# Fitting a nanobody to a DUF1934 protein from Eggerthia catenaformis

The most distinctive residue of this site was a loop tyrosine, set just after a threonine and a proline, which the nanobody met with its framework rather than its CDRs. The target was a DUF1934 domain-containing protein from Eggerthia catenaformis, possibly just one domain of it, and the binder was a 114-residue VHH. Nothing was measured in a lab: all structures and binding effects here were computed.

Target sequence: MNKQIHYKAIFQNNQNQNKVEYCRIGNYEYQESLHHLSFDIEETPVHISYNEHQVKLVHGTSELNFKKDIEIANSYQTPYGNIEMISKIRNMKADDHKLHLIYDLYQDNHLITTVYLLVKFEDIHS

Starting nanobody: QVQLQESGGGLVQAGGSLRLSCAASGSVSVLNRMGWYRQAPGKQREFVAISVGGLTLYAGSVKGRFTISRDNAKNTVYLQMNSLEPEDTAVYYCNVQKALRDYWGQGTQVTVSA

In silico complex, binder last:
């Protein structure tokens, strides 16, 4: 089902912030107790799967997984090697029209970034 | 198509520093992965550093000595290499992932003498 998707992210590392905001037409499906969003940002496919307990973020060929209340290991793929990271959800609010996710990524027990992600989606009006 | 041009390689003594630059043709967003890889003689190409979405990641062998940065307005990624060691000698390649495709530069030689 096609939706209008509003994607906003703030990336925080040390003393720097980077903010992005996009509005795109994408696809929404609810399947296997997960909300699935698919859209493109500047020719890069983005796939987001979530429910109130877990999130999967796929950006291009790279994938990050998150679970509420637990740190999980991620093997981040690159063309010549994988990078081991730990993901941790700080806060999450998720339902059938939005995902608001604040998460931390760690490499070798060091916090490398905190991301404030808000994804809203709504029906397309004619 | 994205074309990449590395610059800044050269010969340096151990303990020295170099800064590599890589300019991409056409625009890249902060969400496009940009990074550096290297290939020493007789070895496979290996990951050095990447920048994507404000995330910076490093190979263990270079962490603390190398710093990746990018200027998205100039579609350019940089690698600051400090405390260089002879084991850092390699051809360094710039990479950009866009539209599910990886684009590579031709590489720049870095040689660290003892």

Numbering runs sequentially along each chain, without an antibody scheme. That tyrosine was target Y80, and it lay against the binder's Y37, R45 and W104. Binder CDR1 reached target F11, I41 and E42, CDR2 covered a hydrophobic strand surface around target I83 and M85, and CDR3 ran beside target E43 to P45 and the G60–T61 loop.

Every mutation was in the binder, and each mutant was built on and compared with the current lead, initially the starting sequence.

## The CDR loops across the site

The mutant combining L31V in CDR1 with V52P and Y58L in CDR2 was predicted to bind worse. L31 had touched target F11, I41 and H59, whereas the shorter valine reached only I41. P52 settled against target Y76 and L58 kept the backbone hydrogen bond to target Q107, but binder S29 lost its bond to target E42. Shrinking a well-surrounded leucine was a plausible cause, though it was not tested separately.

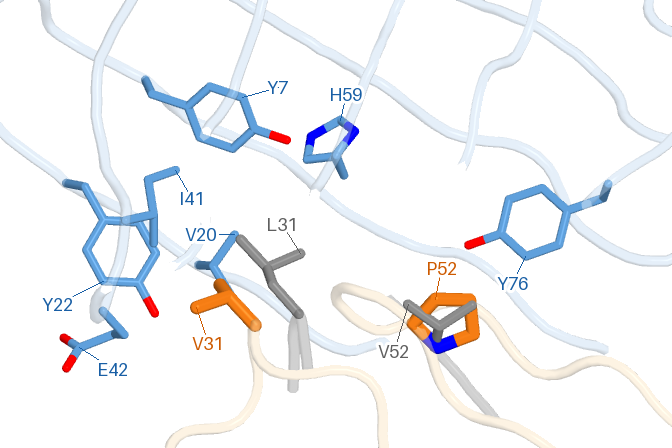
L31V and V52P near target V20, I41, H59 and Y76, with old side chains in gray, new ones in orange and target residues in blue. In every panel, a dashed line is a polar contact in that particular model; the text follows the consensus of the predictions, so the two can differ.

Predicted binding was sharply reduced by L57Y in CDR2 together with Q97M and L100Y in CDR3. Tyrosine at 57 kept the leucine's contacts with target I83 and Q107 but gave up M85 and I112. Methionine at 97 still touched target T61 without the glutamine's hydrogen bond, while Y100 added T61 to its neighbours P45 and G60. Binder R33 also lost its bond to target S62, so the blame could not be pinned on one mutation.

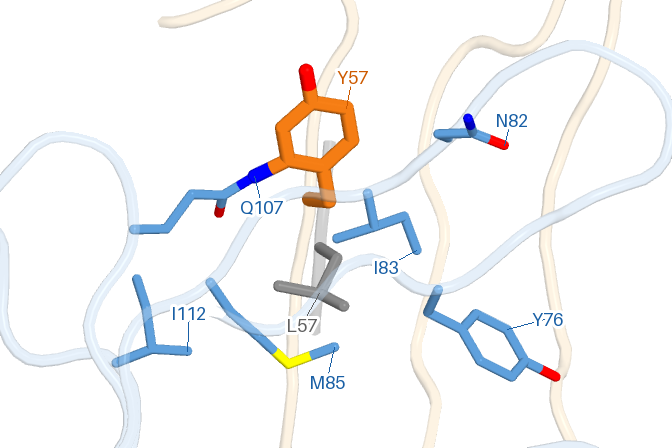
L57Y beside target Y76, I83, M85, Q107 and I112.

With S29D in CDR1 plus G53A and Y58F in CDR2, predicted binding was essentially unchanged. D29 traded the serine's hydrogen bond to target E42 for one to Y22, while staying against E42. The new methyl at 53 leaned on target F11, and F58 retained the backbone bond to target Q107. These changes were either individually minor or cancelled out, and they were not kept.

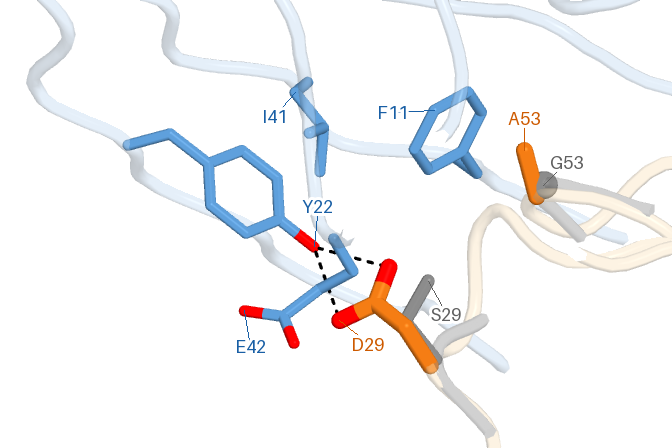
S29D and G53A with target F11, Y22, I41 and E42.

N32T, in CDR1, was predicted to boost binding and became the current lead. The asparagine had hydrogen-bonded to target T44, yet the threonine only grazed target E42. CDR2 also resettled: I50 moved from target Y76 and I83 to T78, and L57 exchanged target Q107 for Y76. A β-branched residue may have suited the loop's shape, but the contacts did not explain the gain.

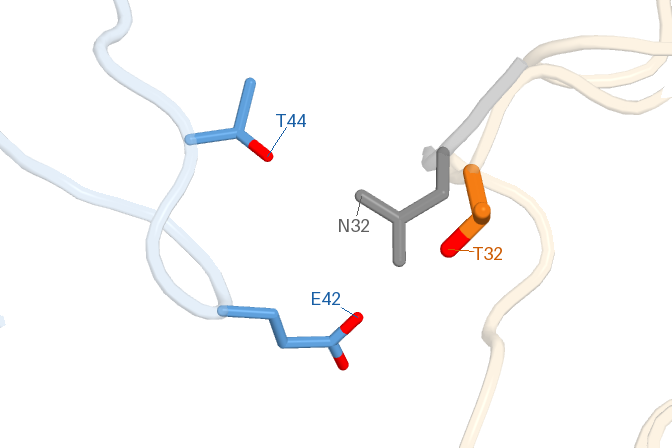
N32T next to target E42 and T44.

## CDR2 and the surface around target I83

The L57F mutant was predicted to bind worse. Leucine had nestled among target Y76, I83 and M85; phenylalanine reached I112 but left Y76, and binder L55 lost its hold on target M85 and I112. The rigid ring probably crowded its neighbour on a surface that the two leucines had shared comfortably.

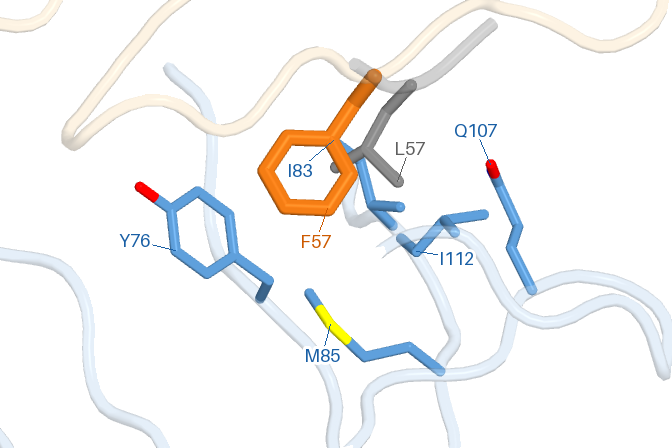
L57F among target Y76, I83, M85, Q107 and I112.

I50R was predicted to diminish binding severely. Isoleucine had rested against target T78, but with arginine the complex could not be modelled reliably, leaving no new contacts to interpret. A long, charged side chain was presumably hard to accommodate in this largely nonpolar part of the interface.

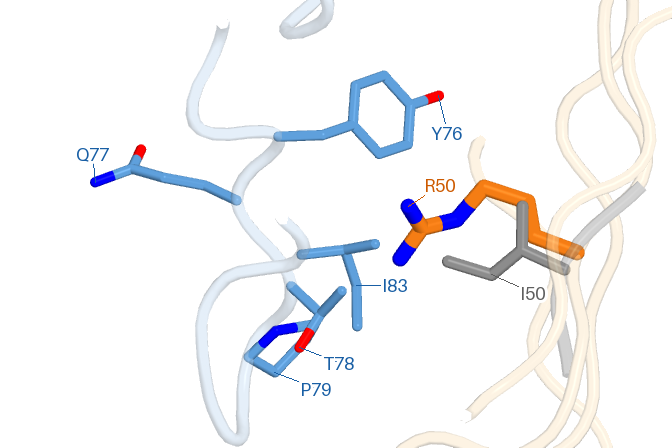
I50R with target Y76, Q77, T78, P79 and I83.

## CDR3 and the edge of CDR2

Predicted binding was about the same after Q97E in CDR3, so the current lead kept its glutamine. Both side chains hydrogen-bonded to target T61. They are similar in size and either can accept a bond from a hydroxyl, which likely made the added charge unimportant.

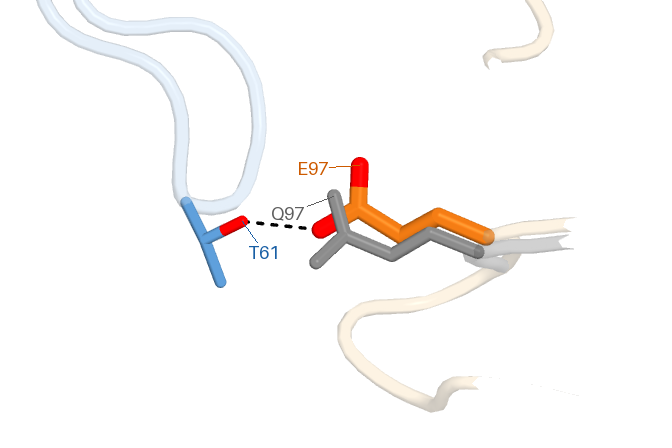
Q97E beside target T61.

Further along CDR3, L100P was predicted to bind worse. Leucine had covered target P45 and G60, while proline made no lasting contact with the target. Its ring folds back onto the backbone, so it probably lacked the reach and may also have constrained the loop.

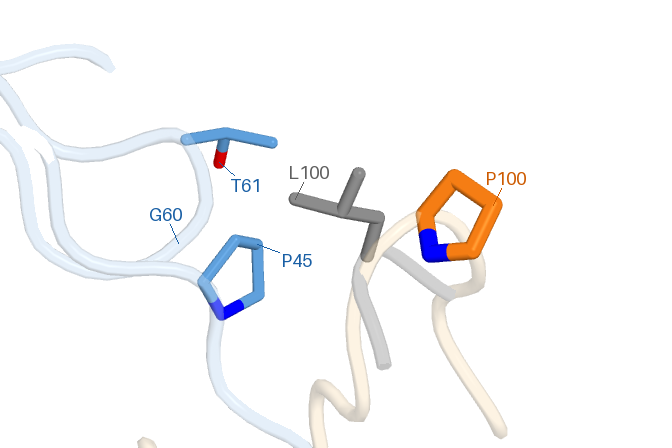
L100P near target P45, G60 and T61.

Y58R, in CDR2, left predicted binding effectively unchanged and was not adopted. Arginine made the same backbone hydrogen bond to target Q107 as tyrosine. A main-chain contact can survive very different side chains, which seemed to be the case here.

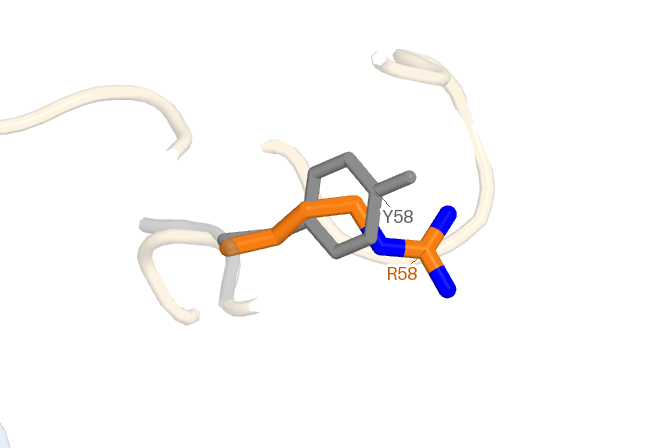
Y58R, with no target residue near enough to be drawn.

For A99F in CDR3, predicted binding was also about level, and the alanine stayed. It had only brushed target E43 and T44 in the current lead. Phenylalanine lay against E43, and binder D102 picked up target P79, but covering a charged loop residue with a ring apparently offered little.

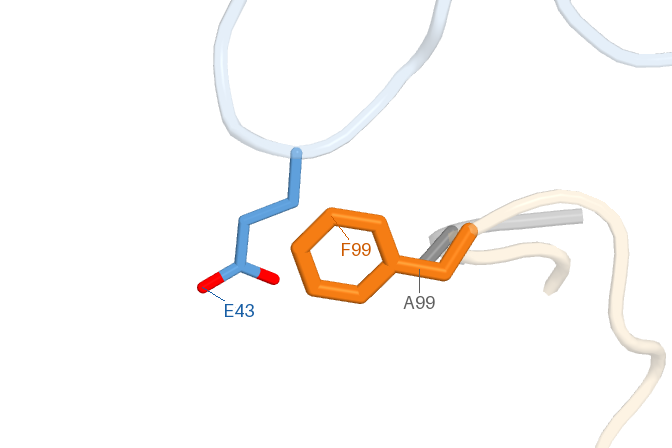
A99F beside target E43.

A99G was predicted to bind better, and it joined N32T in the current lead. In place of alanine's glancing contacts, glycine formed a backbone hydrogen bond to target T44. Since the much larger phenylalanine had been tolerated, simple crowding was an unlikely explanation. Glycine's flexibility more probably let the main chain adopt a good bonding geometry.

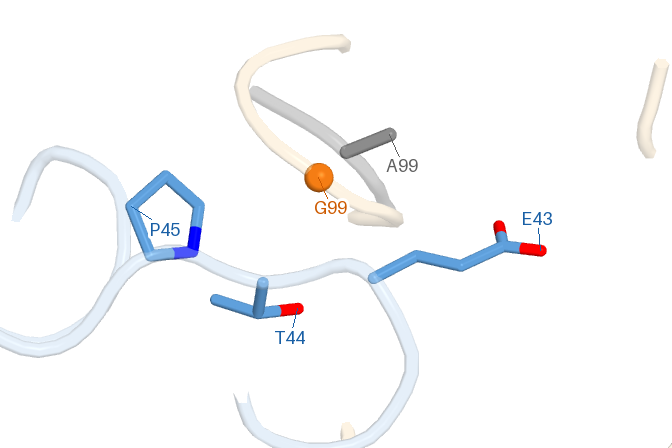
A99G alongside target E43, T44 and P45.

## Polar contacts at target S62, Q77 and E43

Predicted binding was greatly reduced by R33D in CDR1. Arginine had hydrogen-bonded to target S62 and the backbone of Q77, whereas aspartate bonded only to Y76. Binder Q97 also slipped from target T61 to P79. Aspartate is short and accepts hydrogen bonds, so it was probably unable to replace a long donor bridging separate stretches of the target.

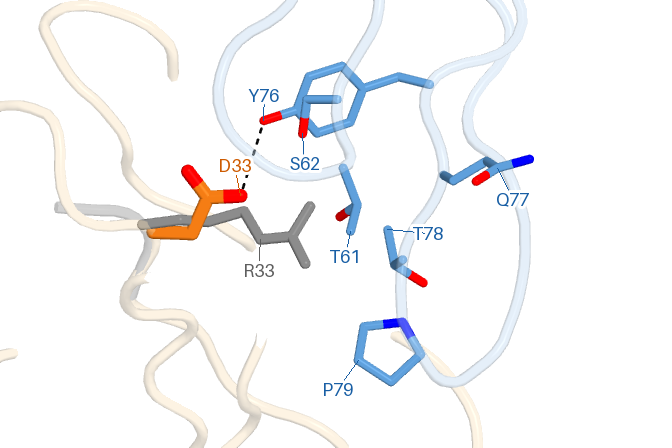
R33D among target T61, S62, Y76, Q77 and T78.

G99E, in CDR3, was predicted to diminish binding. The glycine's backbone bond to target T44 disappeared, and the glutamate sat against target E43. Repulsion between the acids was a likely contributor, given that uncharged phenylalanine had occupied this position with no predicted penalty relative to alanine.

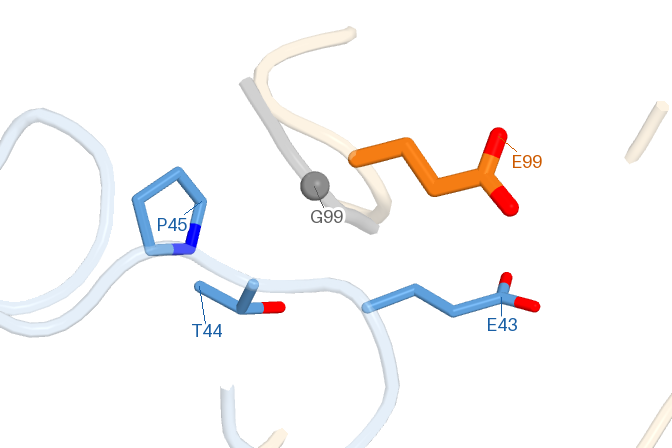
G99E with target E43, T44 and P45.

A mutant carrying R33Y in CDR1 with L57N and Y58L in CDR2 was predicted to bind much worse. Y33 kept a bond to target S62 and touched T78 and P79, but lost the Q77 backbone. N57 retained only target I83 from the leucine's patch, and L58 let go of target Q107. The whole nanobody sat differently, gaining bonds to target E42 and N18 while its Y37 and R45 came away from parts of the target's T78–Y80 loop.

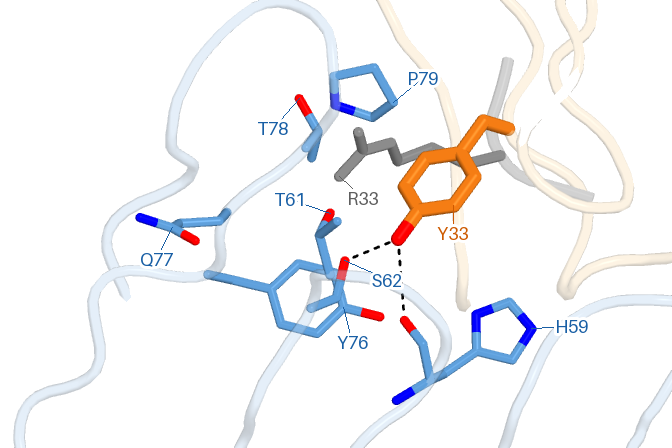
R33Y, as part of the combined mutant, near target S62, Y76, Q77, T78 and P79.

R33Y alone was predicted to bind far worse too. The arginine's bonds to target S62 and Q77 were gone, and the ring merely skimmed target Y76, T78 and P79. This mutation was therefore enough for a large predicted loss without the CDR2 changes. Along with the aspartate result, it suggested that the site needed arginine's reach and hydrogen-bond donors.

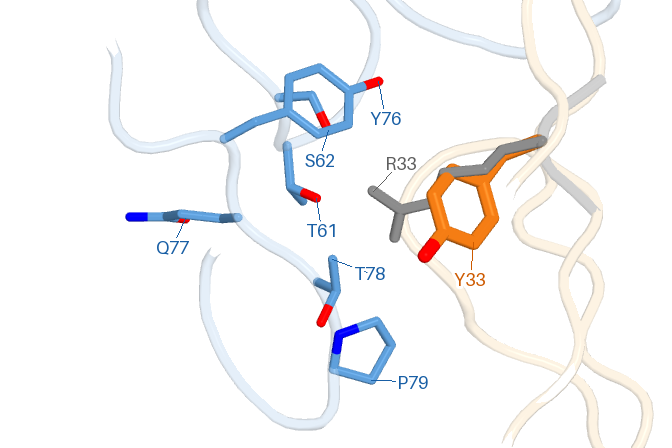
R33Y alone, with target T61, S62, Y76, Q77 and P79.

## CDR1 and CDR2 around target F11 and N18

G54N in CDR2 left predicted binding practically unchanged, and glycine was retained. The backbone bond to target N13 persisted, and asparagine added hydrogen bonds to target N16, N18 and the F11 backbone. The richer contacts did not account for the flat result, although polar groups that bond to a partner must give up bonds to water, often for little net gain.

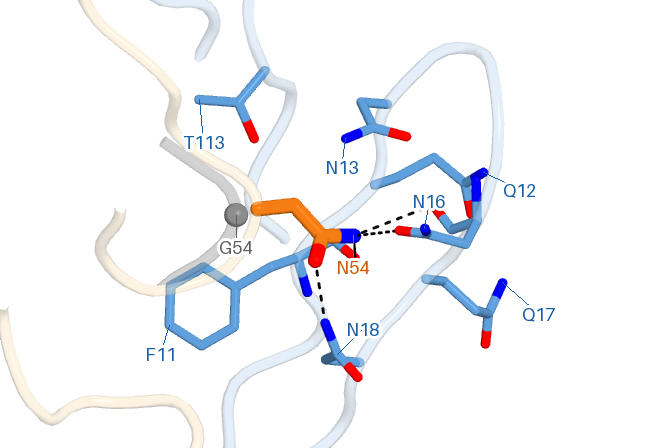
G54N near target F11, N13, N16 and N18.

S29F and V30S in CDR1, combined with T56I in CDR2, were predicted to boost binding, and all three entered the current lead. F29 lay against target E42 instead of hydrogen-bonding to it. S30 replaced the valine's contacts with target N18 and V20 by a hydrogen bond to N18, and binder L31 now reached V20. I56 remained peripheral, just grazing target I112, while binder L55 left target M85. A better-seated CDR1 was a reasonable reading, but no mutation could be credited individually.

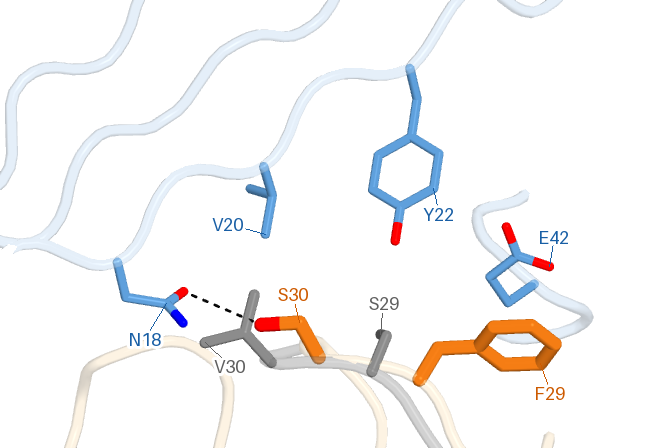
V30S and S29F with target N18, V20, Y22 and E42.

With G53L in CDR2, predicted binding was reduced. Glycine had hardly touched target F11 and N18, while leucine pressed against F11 and V20. Binder L31 lost those same partners and moved toward target T44 and H59, and binder S30 lost its bond to N18. The new leucine seemed to compete with CDR1 for space, a problem not seen with the smaller alanine in the earlier combination.

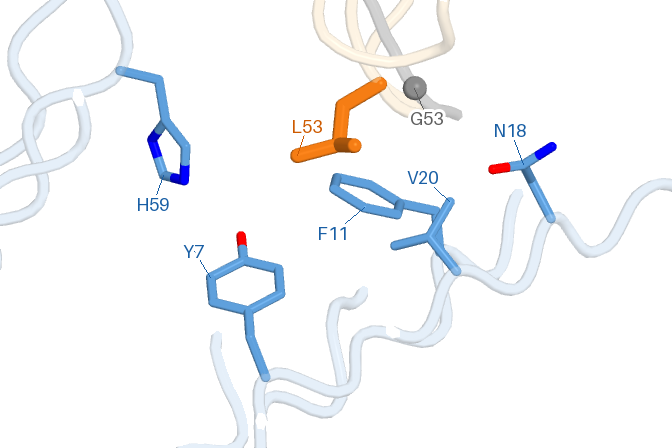
G53L among target F11, N18, V20 and H59.

G54R was predicted to diminish binding greatly. Arginine kept the backbone bond to target N13 and lay across F11 and N18. However, binder S30 lost target N18, L31 lost V20, and R33 lost a bond it had by then formed to target Y76. Because asparagine had been tolerated here, albeit before S30 was introduced, arginine's length or charge seemed more at fault than the removal of glycine.

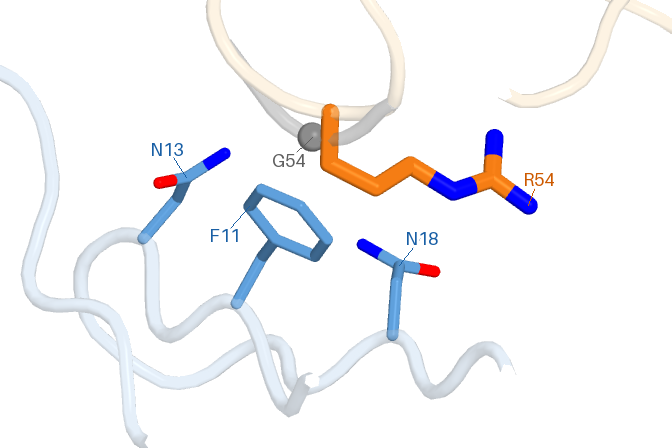
G54R beside target F11, N13 and N18.

## The whole interface

The best design carried S29F, V30S, N32T, T56I and A99G. It was predicted to bind far better than the starting nanobody, and its interface was modelled with confidence.

Final nanobody: QVQLQESGGGLVQAGGSLRLSCAASGSVFSLTRMGWYRQAPGKQREFVAISVGGLILYAGSVKGRFTISRDNAKNTVYLQMNSLEPEDTAVYYCNVQKGLRDYWGQGTQVTVSA

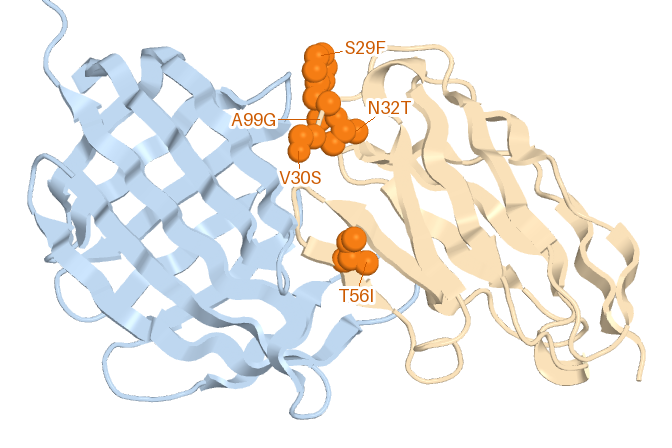
The final complex, with the target in pale blue, the binder in pale orange and side chains that differ from the start as orange spheres.

The predictions favored a binder that kept R33 as a long hydrogen-bond donor to target S62, Y76 and the Q77 backbone, surrounded by aliphatic side chains of moderate size. These were I50 against target T78, L57 on Y76, I83 and M85, and L100 over P45 and G60. Binder L31, on target F11, V20, Y22 and I41, also looked important, though it was never changed alone. Framework Y37, R45 and W104 held the target's Y80 loop but were never mutated.

At the edges, the predictions favored threonine at binder position 32, glycine at 99 for a backbone bond to target T44, and F29, S30 and I56 as a set. Position 53 did best when small, 54 accepted glycine or asparagine, 97 accepted glutamine or glutamate, and 58 tolerated arginine in place of tyrosine.

The changes to avoid, by these predictions, were aspartate or tyrosine at binder position 33, arginine at 50 or 54, an aromatic ring at 57, leucine at 53, proline at 100, and an acid at 99 facing target E43.